Designing a minibinder against a bacterial DUF488 domain-containing protein

A protein surface that mixes aromatic rings with histidines and charged side chains poses an awkward chemical problem. A binder has to shield the nonpolar parts from water without burying polar groups that then lack a partner. The site considered here, on a DUF488 domain-containing protein from bacteria, presented such a mixture across its helices and loops.

The target sequence, possibly one domain of the full protein: MNVFTIGFSQKSAEQFFKLLTENKVKKLIDIRLNNKSQLAGFANAKHLPYFLKLHNIEYEYKLELAPSKELLNGYKDKTISWEGYIKVYNKLLIDRNVLNDISIDDLDSIVLLCSEPTAEQCHRRLLSEYLAKYFNNITIKHL

The starting binder, 78 residues long: NELQETFDKLLDEAYPYAEKYESGDITEEDKKIMKEKAKELYDFVVENGGLGPFTFDNRIYEFFDVFMEVDEEEDLHQ

This is the structural model for those sequences.
């Protein structure tokens, strides 16, 4: 089964939704700590569910999958390296027991949303890799 | 086909209101009509399986971006 990740930065609405529909994404899971404050209008949590429904894609916000405020600020302020970010974020996933409420059926054709244009230094990649360790037959695709 | 023709018609009827808003020519009566067109277009698309069956038209995003600004302006007056 496929688990996707996507970021909205440096994408038009056309590019963003085309990537989701071409890959037959069924549900977008928003894992941003801050999902209302800024940026592209289509990605604001007030608007994004409307656009997703126009594409027959479900929307869910899962704050428990976001980094903590301390972790995000520490990384932005450069007091935490990317390597340190990985360790702290993975520990948050364990401490929050995020897998307890996830079945493999919940993961089929989902997309994990954050802001960054690429997944390389984003918690969406870390979360997707964490899911793939726990559940069998997951293919990760970064859009 | 009939679904595509209906989609095109609804979008053709709705989109001019986004243009009026952007040009500053929109009236309060226009905003009422815009909300009716937005609901009609949105419901039609959702009832027919989303935008996937329809030929891509970027005006759908432009229209709903403007509509959401109009709708937010009314919320701020509450």
């Amino acid at each position: 089964m496929n688990v996707f990740t996507i970021g909205f930065s440096q994408k038009s609405a056309e590019q963003f939704f085309k990537l989701l529909t071409e890959n037959k994404v069924k549900k977008l899971i928003d894992i941003r700590l801050n999902n209302k404050s800024q940026l592209a209008g289509f990605a604001n949590a007030k608007h994004l569910p409307y656009f997703l429904k126009l594409h027959n894609i479900e929307y869910e916000y899962k704050l428990e999958l976001a980094p903590s405020k301390e972790l995000l600020n520490g990384y932005k302020d450069k007091t935490i390296s990317w390597e340190g970010y990985i360790k702290v974020y993975n520990k948050l996933l364990i401490d929050r027991n995020v897998l307890n409420d996830i079945s493999i059926d919940d993961l089929d054709s989902i997309v994990l949303l954050c802001s960054e244009p690429t997944a390389e230094q984003c918690h969406r990649r870390l979360l997707s890799e964490y899911l793939a360790k726990y559940f069998n037959n997951i293919t990760i695709k970064h859009l | 086909n009939e679904l595509q023709e209906t989609f095109d018609k609804l979008l053709d009827e709705a989109y001019p209101y986004a243009e009026k808003y952007e040009s500053g020519d929109i009236t309060e009566e226009d905003k009422k009509i815009m909300k009716e067109k937005a609901k009609e277009l949105y419901d039609f698309v959702v009832e027919n399986g989303g935008l996937g069956p329809f030929t891509f038209d970027n005006r759908i995003y432009e229209f709903f971006d403007v509509f959401m600004e109009v709708d937010e302006e009314e919320d701020l007056h509450q």

All structures, and all judgments of whether a mutation helped, harmed or maintained binding, came from computation rather than measurement. Each trial was made from and compared with the best design so far, called the reference. The first reference was the starting binder, which could not be placed reliably on the target.

Trial 1 made M68I in the binder's third helix, and predicted binding was essentially unchanged. Neither the flexible methionine nor the beta-branched isoleucine gave a trustworthy complex, so there were no contacts to compare. The starting design remained the reference.

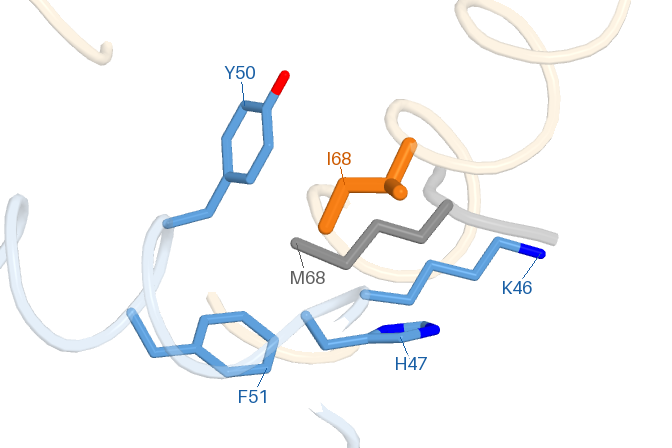
Binder mutation M68I, with the old side chain in gray, the new one in orange, and target Lys46, His47, Tyr50 and Phe51 in blue. In every panel, a dashed line is a polar contact in that particular model; the text follows the consensus of the predictions, so the two can differ.

Trial 2, M68L, was predicted to strengthen binding. The previously unplaced binder now took a defined position, with Leu68 against target His47 and Tyr50. Leucine and isoleucine are equal in size but branch at different carbons, so shape probably mattered beyond hydrophobicity alone. This design became the reference.

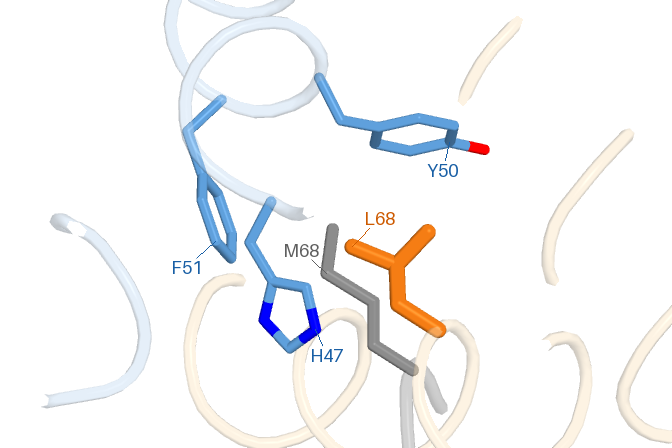
M68L beside target His47, Tyr50 and Phe51.

Trial 3 introduced Y61S, also in helix 3, and gave a far poorer predicted binder. Tyr61 had rested against target Ala13, Phe17 and Phe51 while hydrogen-bonding to His55. Serine has a hydroxyl but presumably could neither reach as far nor cover that nonpolar patch. The binder's placement became uncertain, and Tyr61 stayed.

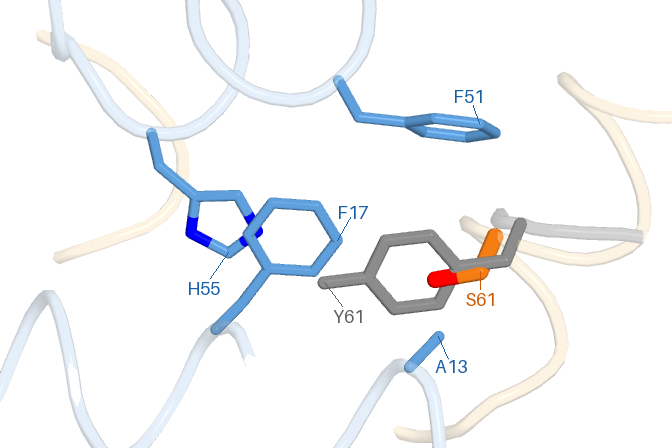
Y61S with target Ala13, Phe17, Phe51 and His55.

In trial 4, F64N was expected to reduce affinity sharply. Phe64, about a helical turn from binder Tyr61, had nestled among target Tyr50, Phe51 and Leu54. A small polar amide was probably a poor partner for those side chains, and no reliable complex emerged. The mutation was dropped.

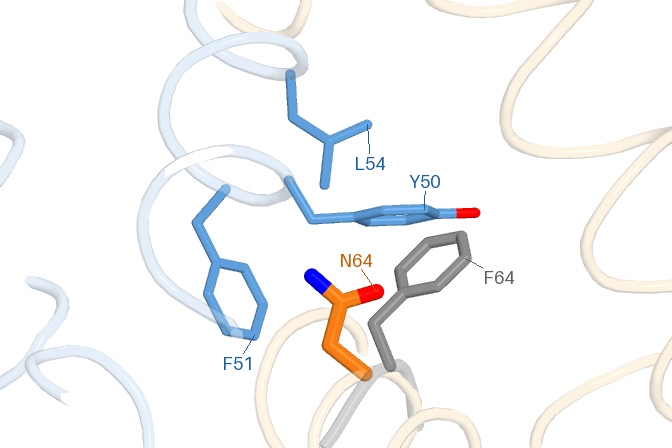
F64N, overlaid on the earlier design's pose, with target Tyr50, Phe51 and Leu54.

Trial 5 tested Y61L, and the predicted effect was strongly negative. Leucine kept the position hydrophobic but lacked both the ring that had met target Phe17 and Phe51 and the hydroxyl available to His55. The model no longer settled on an arrangement, suggesting that nonpolar character alone was insufficient. The reference stood.

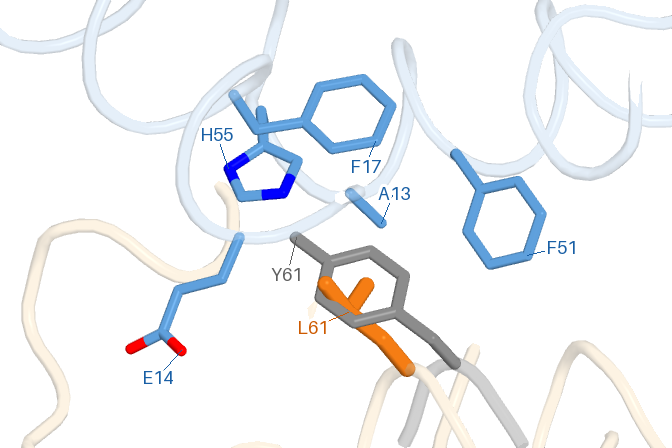
Y61L with target Ala13, Glu14, Phe17, Phe51 and His55.

Trial 6, Y61E, was predicted to weaken binding greatly. Glutamate can accept hydrogen bonds, but in tyrosine's place it would bring a negative charge against the target's phenylalanines and near Glu14. That cost may explain why the binder lost its defined position. Tyr61 was retained.

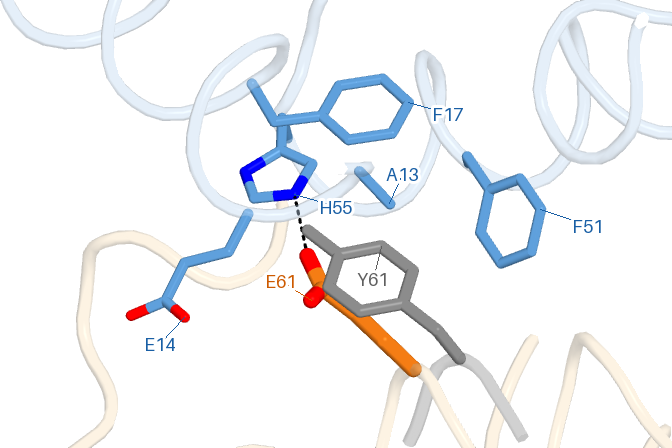
Y61E with target Ala13, Glu14, Phe17, Phe51 and His55.

Trial 7 combined Y61F with L68I and produced a much poorer predicted binder. Phenylalanine removed the hydroxyl available to target His55, while isoleucine reshaped the side chain that had met His47 and Tyr50. The variant could not be placed with confidence and was discarded. Because the mutations came together, this did not establish that the hydroxyl was essential.

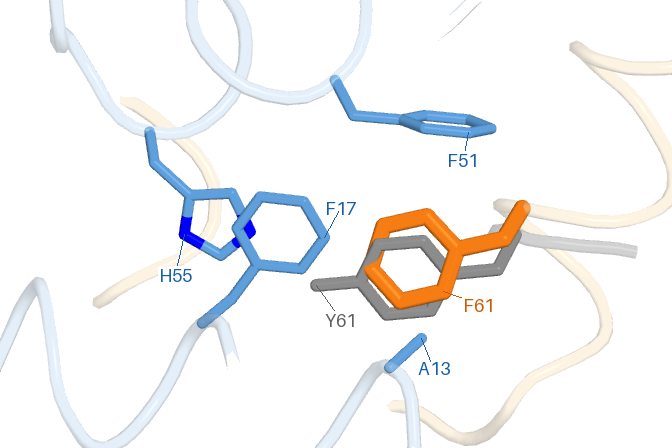
Y61F with target Ala13, Phe17, Phe51 and His55.

For trial 8, L68A, the predicted effect was large and negative. Alanine suits a helix, but its methyl group was probably too short to replace leucine against target His47 and Tyr50. No dependable binding mode remained, and Leu68 was kept.

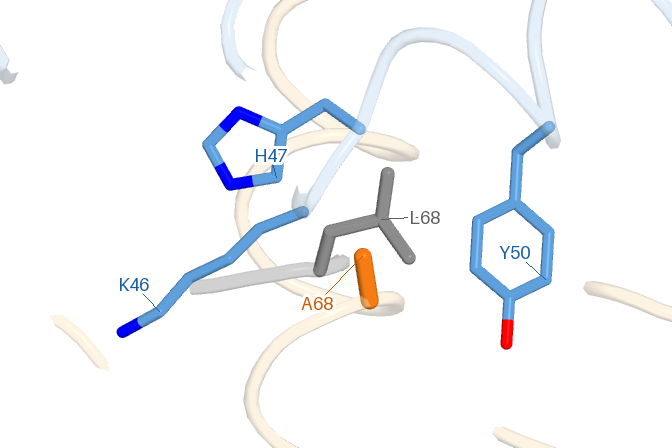
L68A near target Lys46, His47 and Tyr50.

Trial 9 made Y42L in binder helix 2 and was expected to reduce affinity. Tyr42 had lain against target Tyr50, Lys53 and Leu54, whereas the leucine variant had no well-defined placement. Losing the ring, the polar group or both could have been responsible. The reference was unchanged.

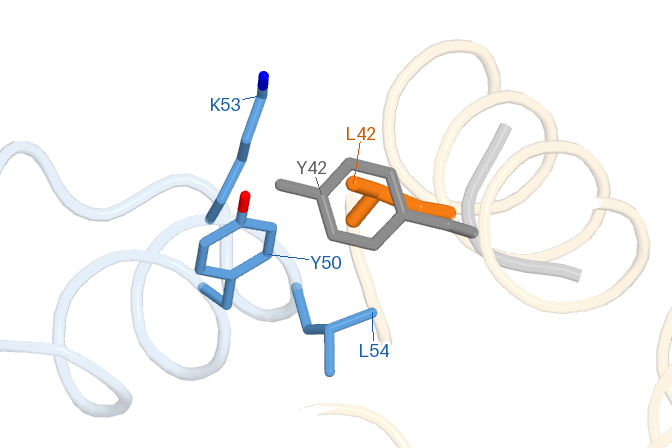
Y42L with target Tyr50, Lys53 and Leu54.

Trial 10, D65F in helix 3, yielded a better predicted binder. Asp65 had hydrogen-bonded to target His47 and touched Phe51. Phe65 gave up that bond and lay against target Phe42 and Phe51, where a ring was plausibly easier to bury than a carboxylate. Elsewhere, binder Tyr42 gained a hydrogen bond to the backbone of target Tyr50, binder Leu68 reached Phe51, and binder Tyr61 traded Ala13 for Glu14. D65F was carried forward.

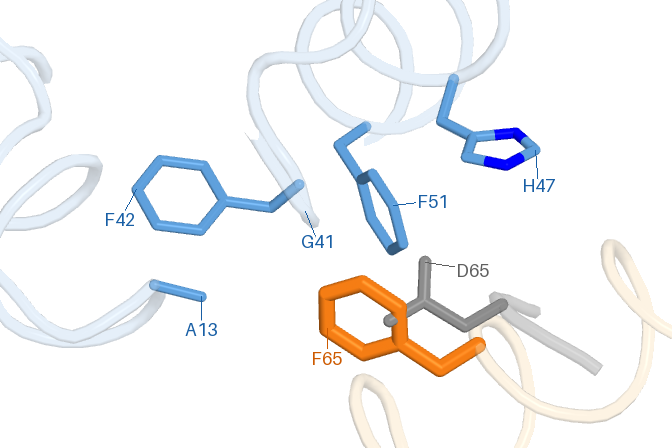
D65F with target Ala13, Gly41, Phe42, His47 and Phe51.

Trial 11 paired F56S, in a binder loop, with F67V, in helix 3, and was predicted to weaken binding. Ser56 replaced packing against target Glu14 with a hydrogen bond, and Val67 lost the contact Phe67 had made with target Tyr50. Binder Tyr61 regained target Ala13. Reduced aromatic coverage may have outweighed the gains, but neither mutation was isolated. Both were dropped.

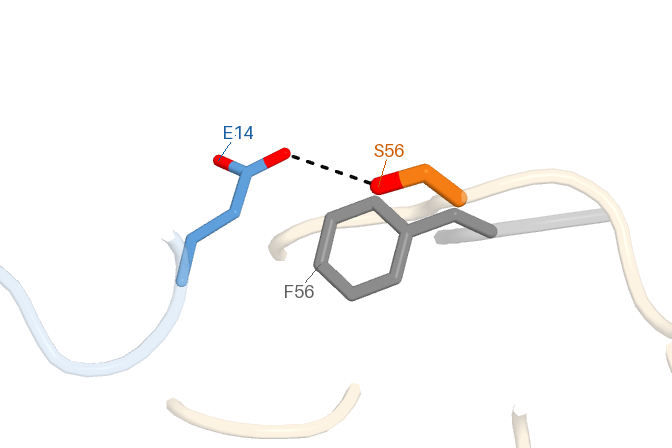
F56S beside target Glu14.

In trial 12, F65Y had a negative predicted effect. The ring moved from target Phe42 and Phe51 to Gly41 and His47. Binder Tyr42 lost its hydrogen bond to the target backbone, and binder Tyr61 shifted from Glu14 to Ala13. Accommodating the added hydroxyl may have disturbed the wider fit. Phe65 stayed.

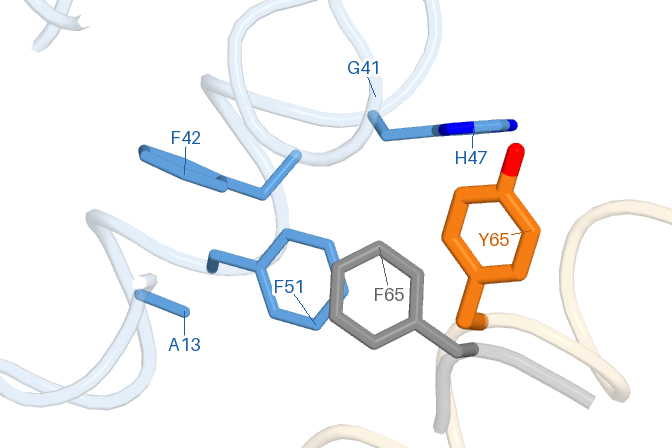
F65Y with target Ala13, Gly41, Phe42, His47 and Phe51.

Trial 13, Y42H, was expected to enhance affinity. Tyrosine had spanned target Tyr50, Lys53 and Leu54, while histidine confined its packing and hydrogen bonding to Tyr50. The backbone of binder Gly49 gained a hydrogen bond to target Asn56, binder Tyr61 picked up Ala13, and binder Phe65 exchanged Phe51 for His47. Binder Val46 and Phe56 lost their packing against target Lys53 and Glu14, respectively. A smaller polar ring perhaps let the binder seat itself differently. This became the reference.

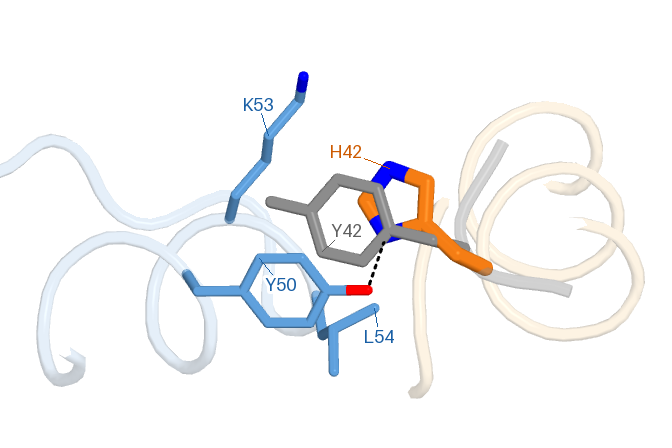
Y42H with target Tyr50, Lys53 and Leu54.

Trial 14 placed D57L in the loop before helix 3 and gave a far poorer predicted binder. Asp57 had only grazed target Glu14, yet the leucine variant could not be positioned reliably. The contacts did not explain this. Aspartate often stabilizes the start of a helix, so a structural role was possible. Asp57 was retained.

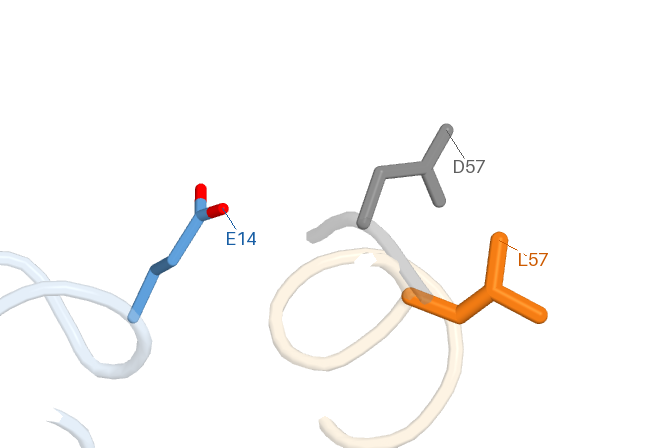
D57L, overlaid on the earlier design's pose, with target Glu14.

Trial 15, F56I in the same loop, was predicted to strengthen binding. Phe56 had made only glancing contact with target His55, and Ile56 lightly brushed Glu14 and His55. So small a difference offered no clear explanation. Ile56 joined the reference.

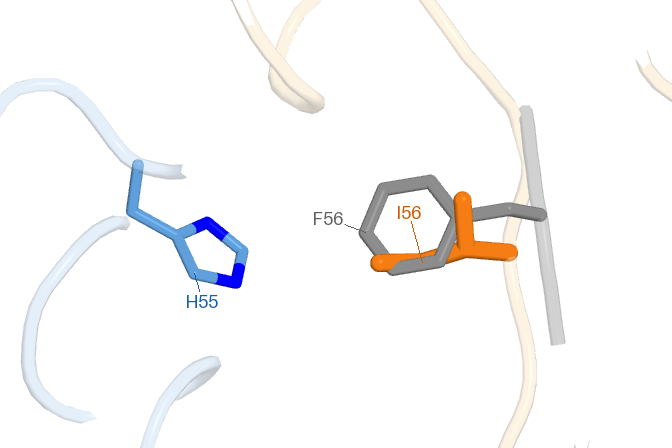
F56I beside target His55.

With E69Y in helix 3, trial 16 was expected to reduce affinity. Glu69 had scarcely reached target His47, whereas Tyr69 leaned against it, and binder Phe65 also made contact with target Phe42. The added packing apparently did not repay some other cost, perhaps losing a negative charge near target Lys46. Glu69 stayed.

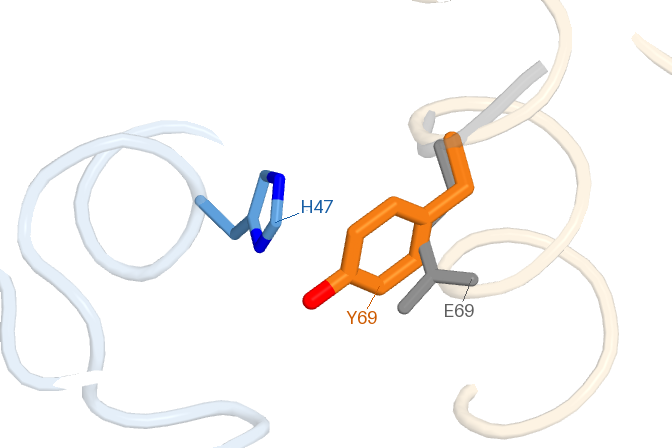
E69Y beside target His47.

Trial 17 combined D25E, in a binder loop, with V66A, in helix 3, and the predicted effect was positive. Neither position touched the target consistently before or after, so contacts could not account for it. Alanine favors helices more than valine does, but its contribution could not be separated from that of Glu25. Both were carried forward.

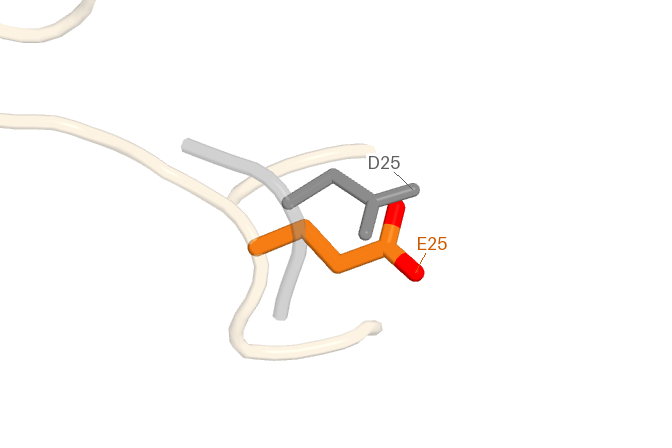
D25E, with no target residue close enough to be drawn.

Trial 18, E69Q, was predicted to weaken binding. In the updated reference, Glu69 formed a salt bridge with target Lys46 and a hydrogen bond to His47. Glutamine, similar in size but neutral, kept the hydrogen bond and lost the salt bridge, pointing to charge as the useful property. The mutation was rejected.

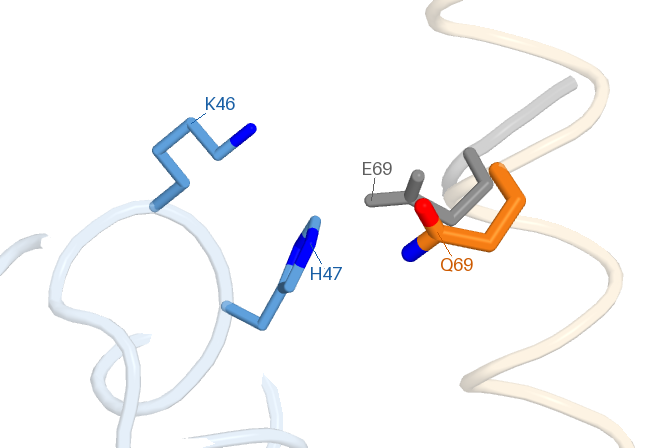
E69Q with target Lys46 and His47.

Trial 19 joined H42N with F65Y, and the predicted effect was neutral. Asn42 kept histidine's hydrogen bond to target Tyr50 without its packing, while Tyr65 met target Gly41 and His47, as Phe65 by then did. F65Y alone had been unfavorable earlier, so either the intervening changes made the hydroxyl tolerable or Asn42 may have offset its cost. The reference stood.

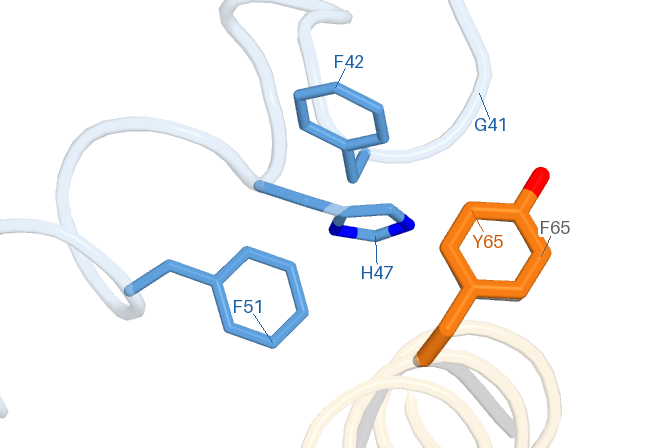
F65Y with target Gly41, Phe42, His47 and Phe51.

The best design overall came from trial 17 and carried D25E, Y42H, F56I, D65F, V66A and M68L. It was a far better predicted binder than the start, with a confidently modelled interface.

Its sequence: NELQETFDKLLDEAYPYAEKYESGEITEEDKKIMKEKAKELHDFVVENGGLGPFTIDNRIYEFFFAFLEVDEEEDLHQ

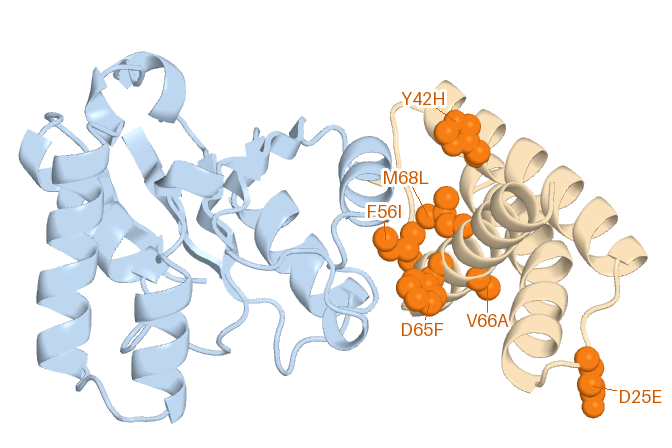
The whole final complex, with the target in pale blue, the binder in pale orange and side chains that differ from the start as orange spheres.

The predictions favored a binder that laid a hydrophobic helix face across the target's aromatic patch. Binder Tyr61 covered target Ala13, Glu14, Phe17 and Phe51, and both packed against and hydrogen-bonded to His55. Binder Phe64 supplied a ring for Tyr50, Phe51 and Leu54, and binder Leu68 fitted against His47, Tyr50 and Phe51. Position 65, facing target Gly41 and His47, favored phenylalanine, with tyrosine tolerated only in a later combination.

Around that core, the models favored polar partners: a compact hydrogen-bonding residue such as histidine at binder position 42 for target Tyr50, and a negative charge at 69 for Lys46, which binder Glu72 also engaged. Binder Gly49, Leu51 and Asn58 added hydrogen bonds to target Asn56 and the backbones of Leu54 and Glu14, respectively, although these positions and Glu72 were never varied. The predictions argued against nonaromatic replacements at binder position 61, a small polar residue at 64, methionine, isoleucine or alanine at 68, leucine at 42 or 57, and removal of the charge at 69.